The target is a bacterial mannose-6-phosphate isomerase-like protein of the cupin superfamily.

Target sequence: MTDDVRNVDEALSTISDPWQPHRLVSINDYDVKVVKLRGEFVWHTHPDTDELFMVMSGRLTIQLRDRDVVLNPHDVFVVPRGVEHCPKADGDVEAVLFEPQGTVNTGDAGGDRTSELREIG

Starting binder sequence: MRNFYYYAVEDEKGELIFLIFRFKNGKYSFEVQVRDAYDPDKEENIELKGELKSKDPREAAEELLKIAKEKYEAVQDIEPEKLLEAPNI

Predicted structure:
Amino acid sequence: MTDDVRNVDEALSTISDPWQPHRLVSINDYDVKVVKLRGEFVWHTHPDTDELFMVMSGRLTIQLRDRDVVLNPHDVFVVPRGVEHCPKADGDVEAVLFEPQGTVNTGDAGGDRTSELREIG
Amino acid sequence: MRNFYYYAVEDEKGELIFLIFRFKNGKYSFEVQVRDAYDPDKEENIELKGELKSKDPREAAEELLKIAKEKYEAVQDIEPEKLLEAPNI
Repeated sequence: MTDDVRNVDEALSTISDPWQPHRLVSINDYDVKVVKLRGEFVWHTHPDTDELFMVMSGRLTIQLRDRDVVLNPHDVFVVPRGVEHCPKADGDVEAVLFEPQGTVNTGDAGGDRTSELREIG
Repeated sequence: MRNFYYYAVEDEKGELIFLIFRFKNGKYSFEVQVRDAYDPDKEENIELKGELKSKDPREAAEELLKIAKEKYEAVQDIEPEKLLEAPNI
């Protein structure tokens, strides 16, 4: 069995279109994706999932309603579920996303819970 | 459950055309927004908006595309799967 090593920069080099994340690898029920960003996205929220941004090159501003979060290369930021946000790229930005794979039709109670076991505190 | 679908395409003028539909209160609503790809300080322009009839996301994407293709040359080759497959951002 051969280990498959993936390189983020090599994967990014194959992408031309902005705002189109591409799956690099999967781990458990999550994908690690790479994406090129340019310009300003749209205001939105993800009610059921947190979303991680990691900047590889350029400067990304995650606009929140109460503040802006500036990410430089190698910065990591998690947008919590339910938080409205709008990413804005200064020029060309390359980023890694970590997010759940597509919806599994589980019909979950509560809507704002993950299926992950929470630690008993 | 996924409540936000989008696809972005750049036209020949250097504008990003966002096709967006969202599920809220039991129905889909849509927007088509146009933004300058190179001037991040320019505000968005919501060119079209409305409600979609279907509660099935693929049929909703087809409906939005039919509407958008009447106005925008850059979206003519977009298939519904593009909107469905675009991951969250």

All structures and binding outcomes here are predictions, with no experimental measurements behind them.

## Mutant 1: I20K

Problem: What happens when I20K puts a lysine on the binder's second strand?

Solution: The mutation is expected to hurt. Binder I20 rests against target V42, and with lysine there the binder cannot be placed reliably. A charged group probably suits this nonpolar spot poorly. The starting design remains the running best.

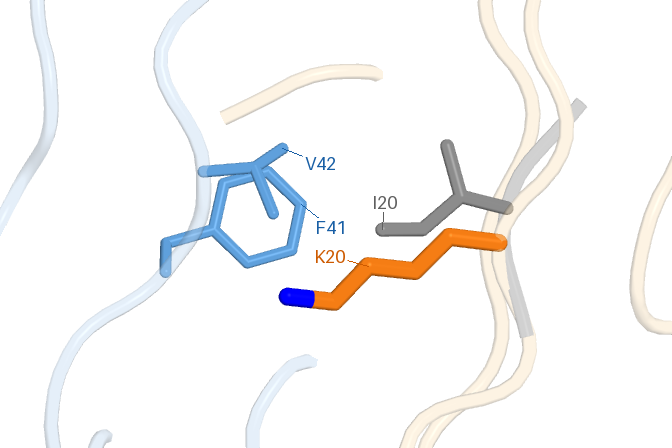
I20K near target F41 and V42, with the old side chain gray, the new one orange and target residues blue. Each close-up shows one of several predicted models, with close polar atoms joined by dashes; the description keeps to bonds found in a majority of the models.

## Mutant 2: P40D

Problem: How does P40D, in a binder loop, fare?

Solution: It is predicted to be harmless, but brings no gain and is not kept. Binder P40 lies against target K88, whereas aspartate finds no lasting partner, and the salt bridge from binder D41 to K88 disappears. The contacts with K88 therefore seem dispensable.

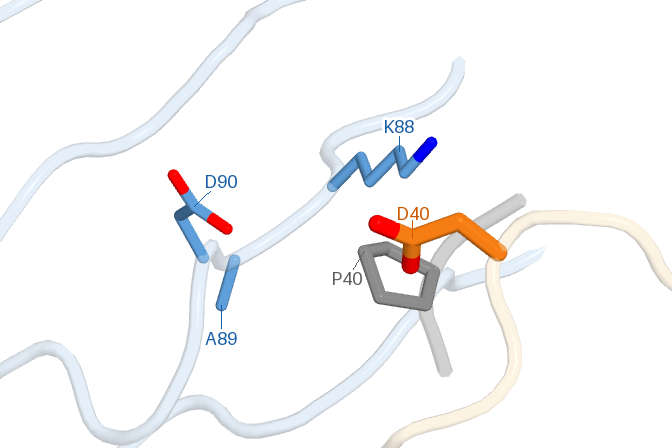
P40D with target K88, A89 and D90.

## Mutant 3: P87K and I89T

Problem: What do P87K and I89T do in the binder's C-terminal tail?

Solution: The pair is disfavored by the calculation and dropped. In the running best, binder P87 touches target P21, while binder I89 nestles among target W19, P21, F41 and F53 and hydrogen-bonds through its backbone to target H44, H46, E51 and H85. The mutant yields no trustworthy complex. Threonine may be too small and polar for that pocket, though the lysine could also contribute.

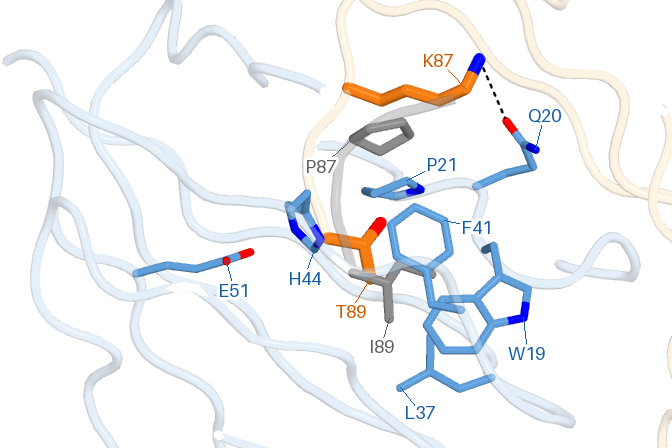
P87K and I89T amid target residues including W19, P21, F41 and H44.

## Mutant 4: P40G

Problem: What follows when P40G swaps the binder's loop proline for glycine?

Solution: This is expected to help, and the mutant becomes the running best. Where proline met target K88, glycine only grazes target E40, and the binder shifts. Binder D41 trades its salt bridge with target K88 for contact with target V42 and a hydrogen bond to the backbone of target W43, while binder A8 eases off target W19. Since aspartate at position 40 gave no gain, glycine's backbone freedom is a likelier cause than the mere removal of proline.

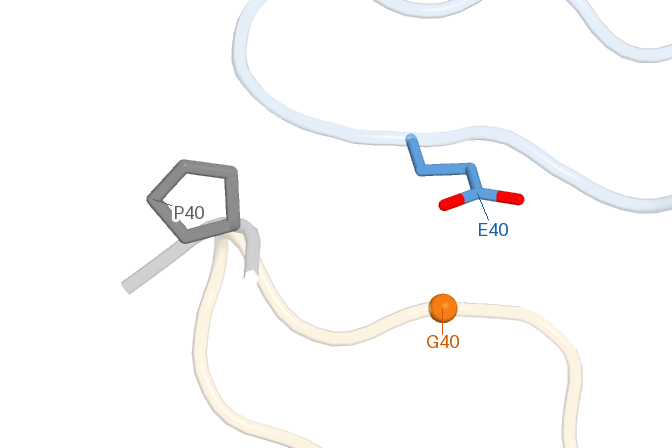
P40G beside target E40, with the old binder laid onto the new pose.

## Mutant 5: N3Y and F4W

Problem: How do the larger side chains of N3Y and F4W fare where the binder's first strand begins?

Solution: Together they are predicted to be harmful, so neither is kept. Binder position 3 still touches target P47, and position 4 still lies against target F41, V42 and H44. These unchanged contacts do not explain the decline or single out either mutation.

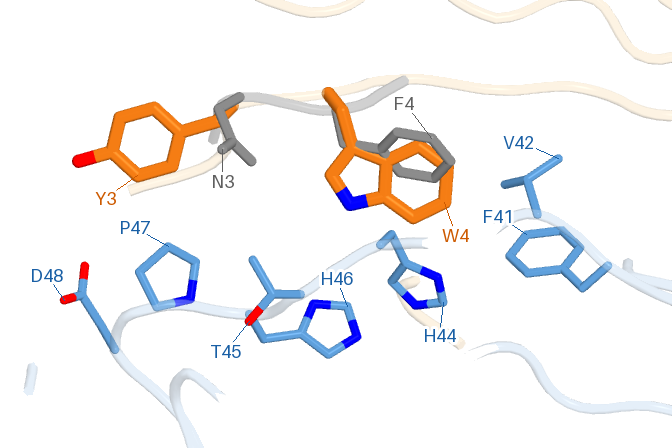
N3Y and F4W near target F41, V42, H44 and P47, with the old binder laid onto the new pose.

## Mutant 6: Y7G and I20V

Problem: What is the effect of trimming side chains on the binder's first two strands with Y7G and I20V?

Solution: The calculation strongly disfavors the pair, and the running best stands. Binder Y7 ordinarily contacts target Q20, and I20 contacts target V42, but the mutant has no dependable placement. Both mutations remove packing surface, and glycine may also destabilize the strand. Their shares cannot be separated.

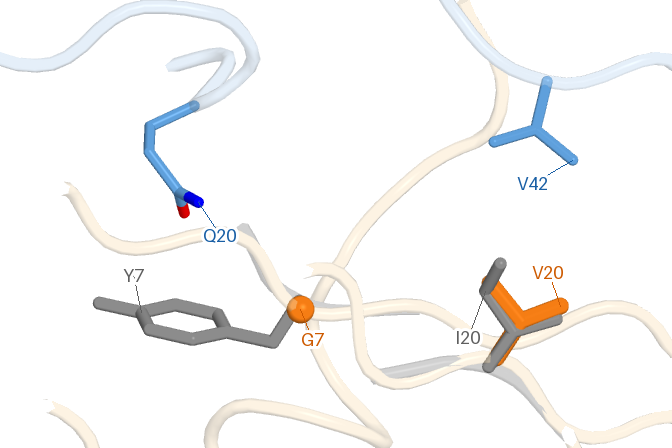
Y7G and I20V with target Q20 and V42, the mutant laid onto the earlier pose.

## Mutant 7: I20E

Problem: How does I20E, a negative charge on the binder's second strand, compare with isoleucine?

Solution: It is expected to hurt badly and is discarded. The isoleucine that covered target V42 is gone, and no convincing complex emerges. With both lysine and glutamate disfavored, this position appears to need nonpolar contact rather than a charge of either sign.

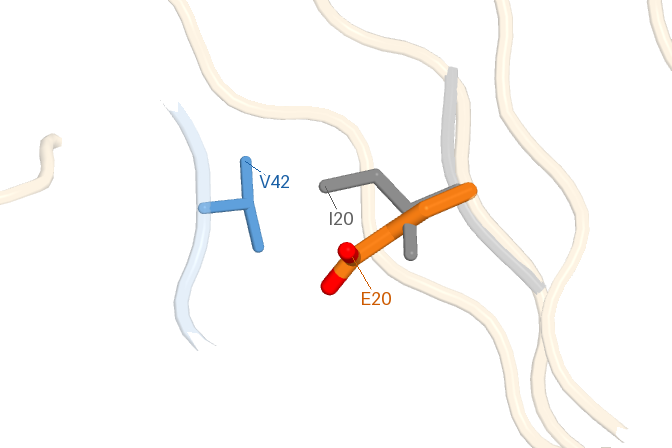
I20E beside target V42, the mutant laid onto the earlier pose.

## Mutant 8: R35N

Problem: What does R35N do on the binder's third strand?

Solution: It is predicted to be harmful, so arginine stays. Binder R35 hydrogen-bonds to the backbone of target E40 and F41, while asparagine reaches only E40. Binder F18 and D41 also lose contact with target V42, and binder M1 loses its backbone hydrogen bond to target D48. Asparagine is plausibly too short to span this stretch of target backbone.

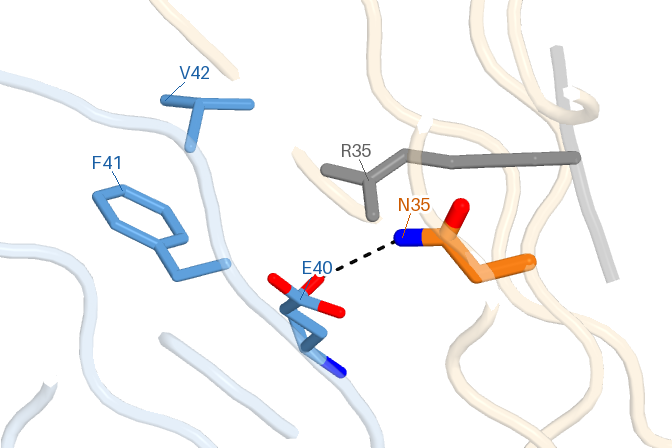
R35N with target E40, F41 and V42.

## Mutant 9: E10D

Problem: E10D shortens an acidic side chain on the binder's first strand while keeping its charge. What is the result?

Solution: The mutation is strongly disfavored by the calculation and left behind. Binder E10 forms a salt bridge with target R38, and with aspartate the binder's position becomes uncertain. The likely lesson is that this bridge depends on reach as well as charge.

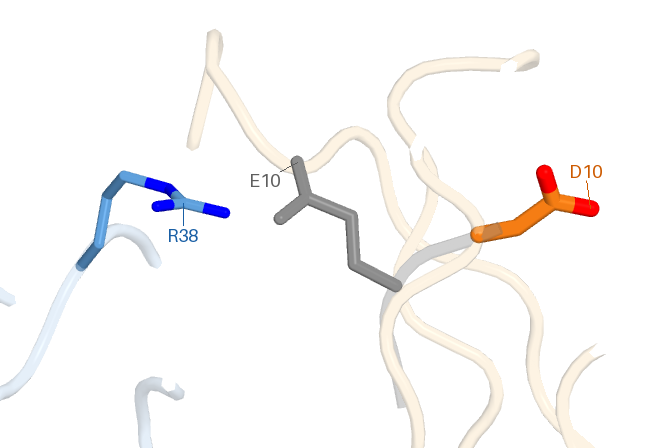
E10D beside target R38, the mutant laid onto the earlier pose.

## Mutant 10: E43K

Problem: What comes of reversing a charge in a binder loop with E43K?

Solution: The reversal is expected to hurt and is not adopted. Neither side chain holds a stable contact with the target. Binder A37 gains a backbone hydrogen bond with target G39, but binder D41 loses its contact with target V42 and its bond to the backbone of target W43. The cost may be indirect, arising from a rearranged loop.

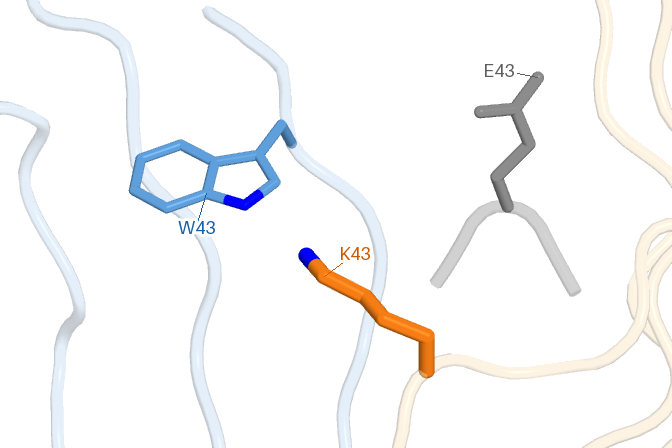
E43K near target W43, with the old binder laid onto the new pose.

## Mutant 11: L16F

Problem: How does L16F, an aromatic ring on the binder's second strand, fare?

Solution: It is predicted to be helpful and joins P40G in the running best. Binder L16 only brushes target P18, W19 and R38, whereas phenylalanine settles against P18 and R38. Binder D41 also gains a backbone hydrogen bond to target E40. The broad ring probably fills space that leucine leaves open, and both proline and arginine pack well on aromatic faces.

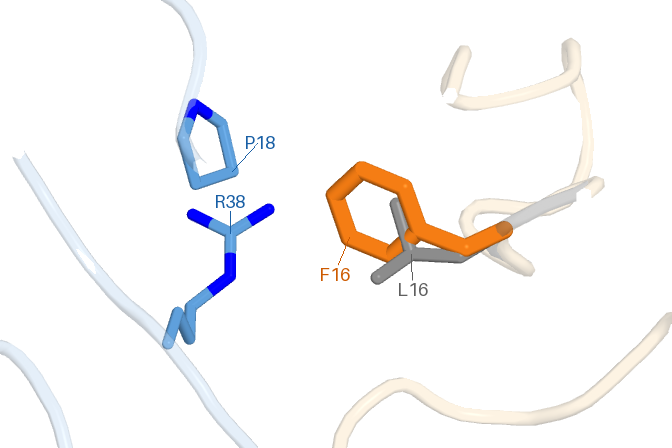
L16F with target P18 and R38, the old binder laid onto the new pose.

## Mutant 12: R35K

Problem: What happens when R35K exchanges one positive residue for another on the binder's third strand?

Solution: This is expected to hurt a great deal, and R35 is retained. Lysine keeps the hydrogen bond to the backbone of target F41 but not to that of E40. The bonds from binder Y6 to target W19 and from binder D41 to target E40 also vanish. Taken with R35N, this suggests that arginine's long, forked side chain bridges backbone groups in a way that neither replacement can.

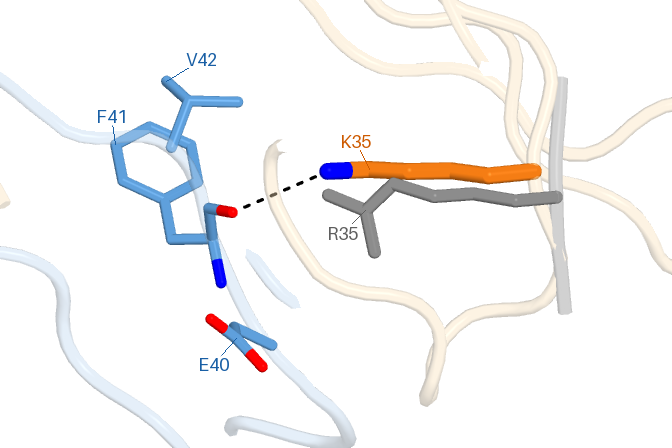
R35K with target E40, F41 and V42.

## Mutant 13: R35N and I89V

Problem: How does R35N behave alongside I89V at the binder's C-terminus?

Solution: The combination is predicted to be very harmful and is set aside. It alters both the arginine that bonds to target E40 and F41 and the isoleucine lodged among target W19, P21, F41, F53 and P87, and no reliable complex results. R35N alone cost less, hinting that valine underfills the pocket, although that comparison involves an earlier running best.

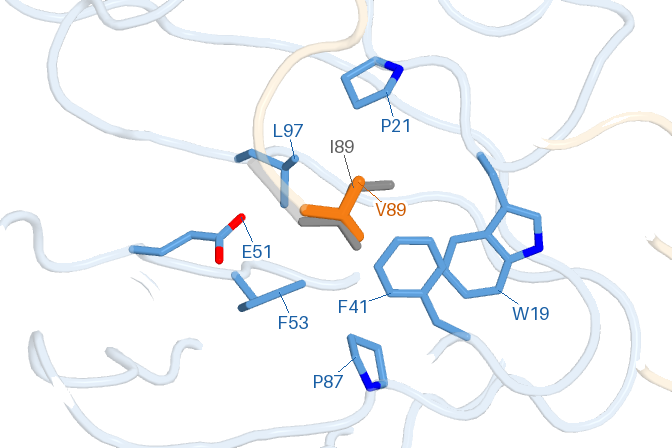
I89V amid target residues including W19, P21, F41 and F53.

## Mutant 14: S29T and D41E

Problem: What do S29T, on the binder's third strand, and D41E, in the following loop, do together?

Solution: The calculation disfavors them, and neither is carried forward. Binder position 29 has no persistent target contact before or after. Binder E41 keeps the hydrogen bond to the backbone of target W43, but lacks aspartate's packing on target V42 and W43 and its backbone bond to target E40.

Elsewhere, binder F18 gains contact with target W19, but binder Y6 loses its bond to W19, binder F16 leaves target R38, and binder E10 nears the like-charged target D17. Either mutation could be responsible.

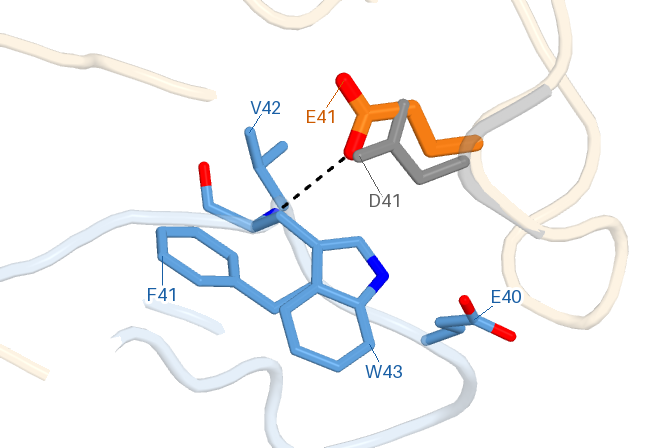
D41E with target E40, F41, V42 and W43.

## Mutant 15: D41E

Problem: What does the binder mutation D41E do by itself?

Solution: It is expected to hurt, so aspartate stays. Glutamate still touches target V42 and bonds to the backbone of target W43, but the packing on W43 and the backbone bond to target E40 are lost. The longer side chain seems to fit less snugly, and it could account for the previous result without S29T.

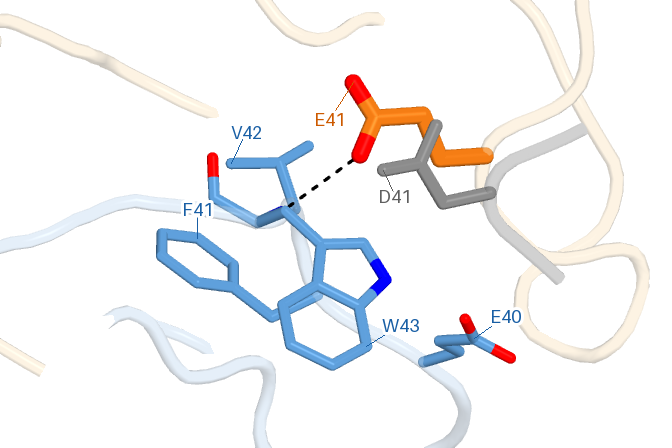
D41E beside target E40, F41, V42 and W43.

## Mutant 16: R2P

Problem: What is the effect of R2P near the binder's N-terminus?

Solution: The calculation is indifferent to it, and the running best is unchanged. Binder R2 has no settled partner, and proline merely skims target T103. Binder M1 loses its backbone hydrogen bond to target D48, which suggests that this bond contributes little.

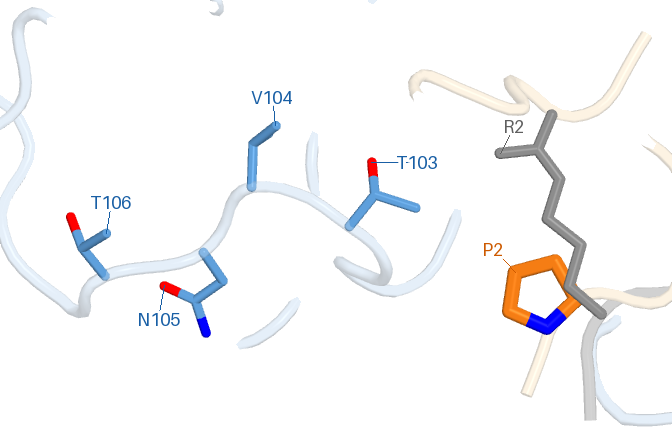
R2P near target T103, V104, N105 and T106.

## Mutant 17: Y6L

Problem: How does Y6L, replacing a ring with a branched chain on the binder's first strand, fare?

Solution: It is predicted to be harmless but no improvement, and is not kept. Binder Y6 lies against target F41 and hydrogen-bonds to the backbone of target W19. Leucine gives up that bond and contacts target F41 and V42. Binder F18 loses contact with target F41, and binder N88 loses hydrogen bonds to target H46 and T49. The new nonpolar contact may offset these losses.

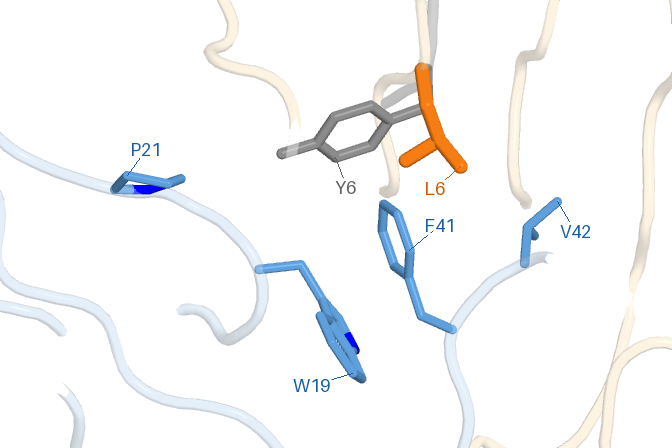
Y6L with target W19, P21, F41 and V42.

## Mutant 18: A8F and P87Q

Problem: What results from pairing A8F, on the binder's first strand, with P87Q in its tail?

Solution: The pair is favored by the calculation and enters the running best. Binder A8 hardly reaches target W19 and Q20, whereas F8 lies against target P18 and W19 and makes a backbone hydrogen bond to Q20. Binder Q87 keeps proline's contact with target P21 but not with target K33, which now bonds to the backbone of binder A86.

Binder F18 gains contact with target W19, and binder Y38 exchanges packing on target R38 and G91 for a hydrogen bond to the G91 backbone. The added ring is a plausible source of the gain, but neither mutation is tested alone.

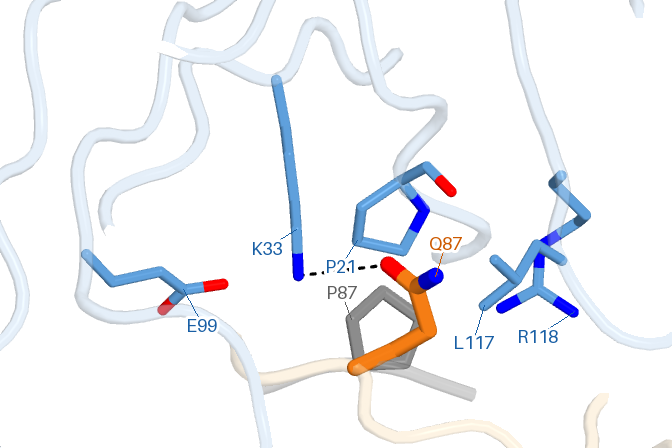
P87Q near target residues including P21, K33 and E99.

## What the predictions favor

The best design overall carries A8F, L16F, P40G and P87Q. It is predicted to bind far better than the starting design, and its interface is modelled with confidence.

Final binder sequence: MRNFYYYFVEDEKGEFIFLIFRFKNGKYSFEVQVRDAYDGDKEENIELKGELKSKDPREAAEELLKIAKEKYEAVQDIEPEKLLEAQNI

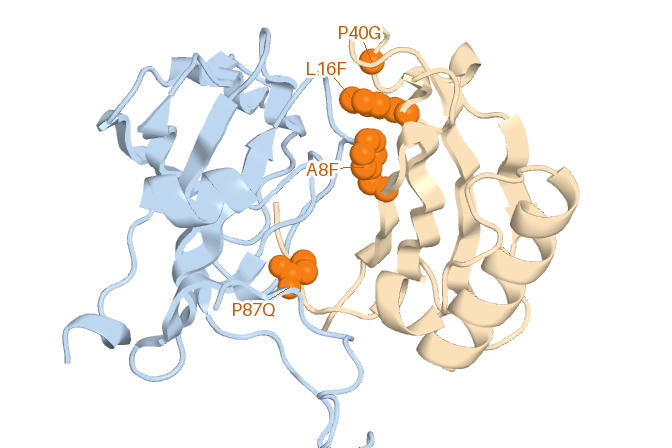
The whole final complex, with the target pale blue, the binder pale orange and side chains that differ from the start as orange spheres.

The predictions favor a nonpolar, largely aromatic binder face over target P18, W19, F41 and V42. Binder F4, Y6, F8, F18 and I20 supply it, with F16 alongside against target R38. Leucine is tolerated at position 6. In the tail, they favor binder I89 in the pocket around target W19, P21 and F41, its backbone bonded to target H44, H46, E51 and H85.

Among the binder's polar residues, shape seems to matter as much as charge. The calculation prefers glutamate at 10 for target R38, arginine at 35 for the backbone of target E40 and F41, and aspartate at 41 against target V42 and W43, preceded by a flexible glycine.

The binder changes to avoid, by these predictions, are a charge at position 20, R35N, E43K and the seemingly conservative E10D, R35K and D41E. Smaller residues at 7, 20 and 89, larger ones at 3 and 4, and lysine at 87 are also suspect, though that evidence comes only from paired mutations.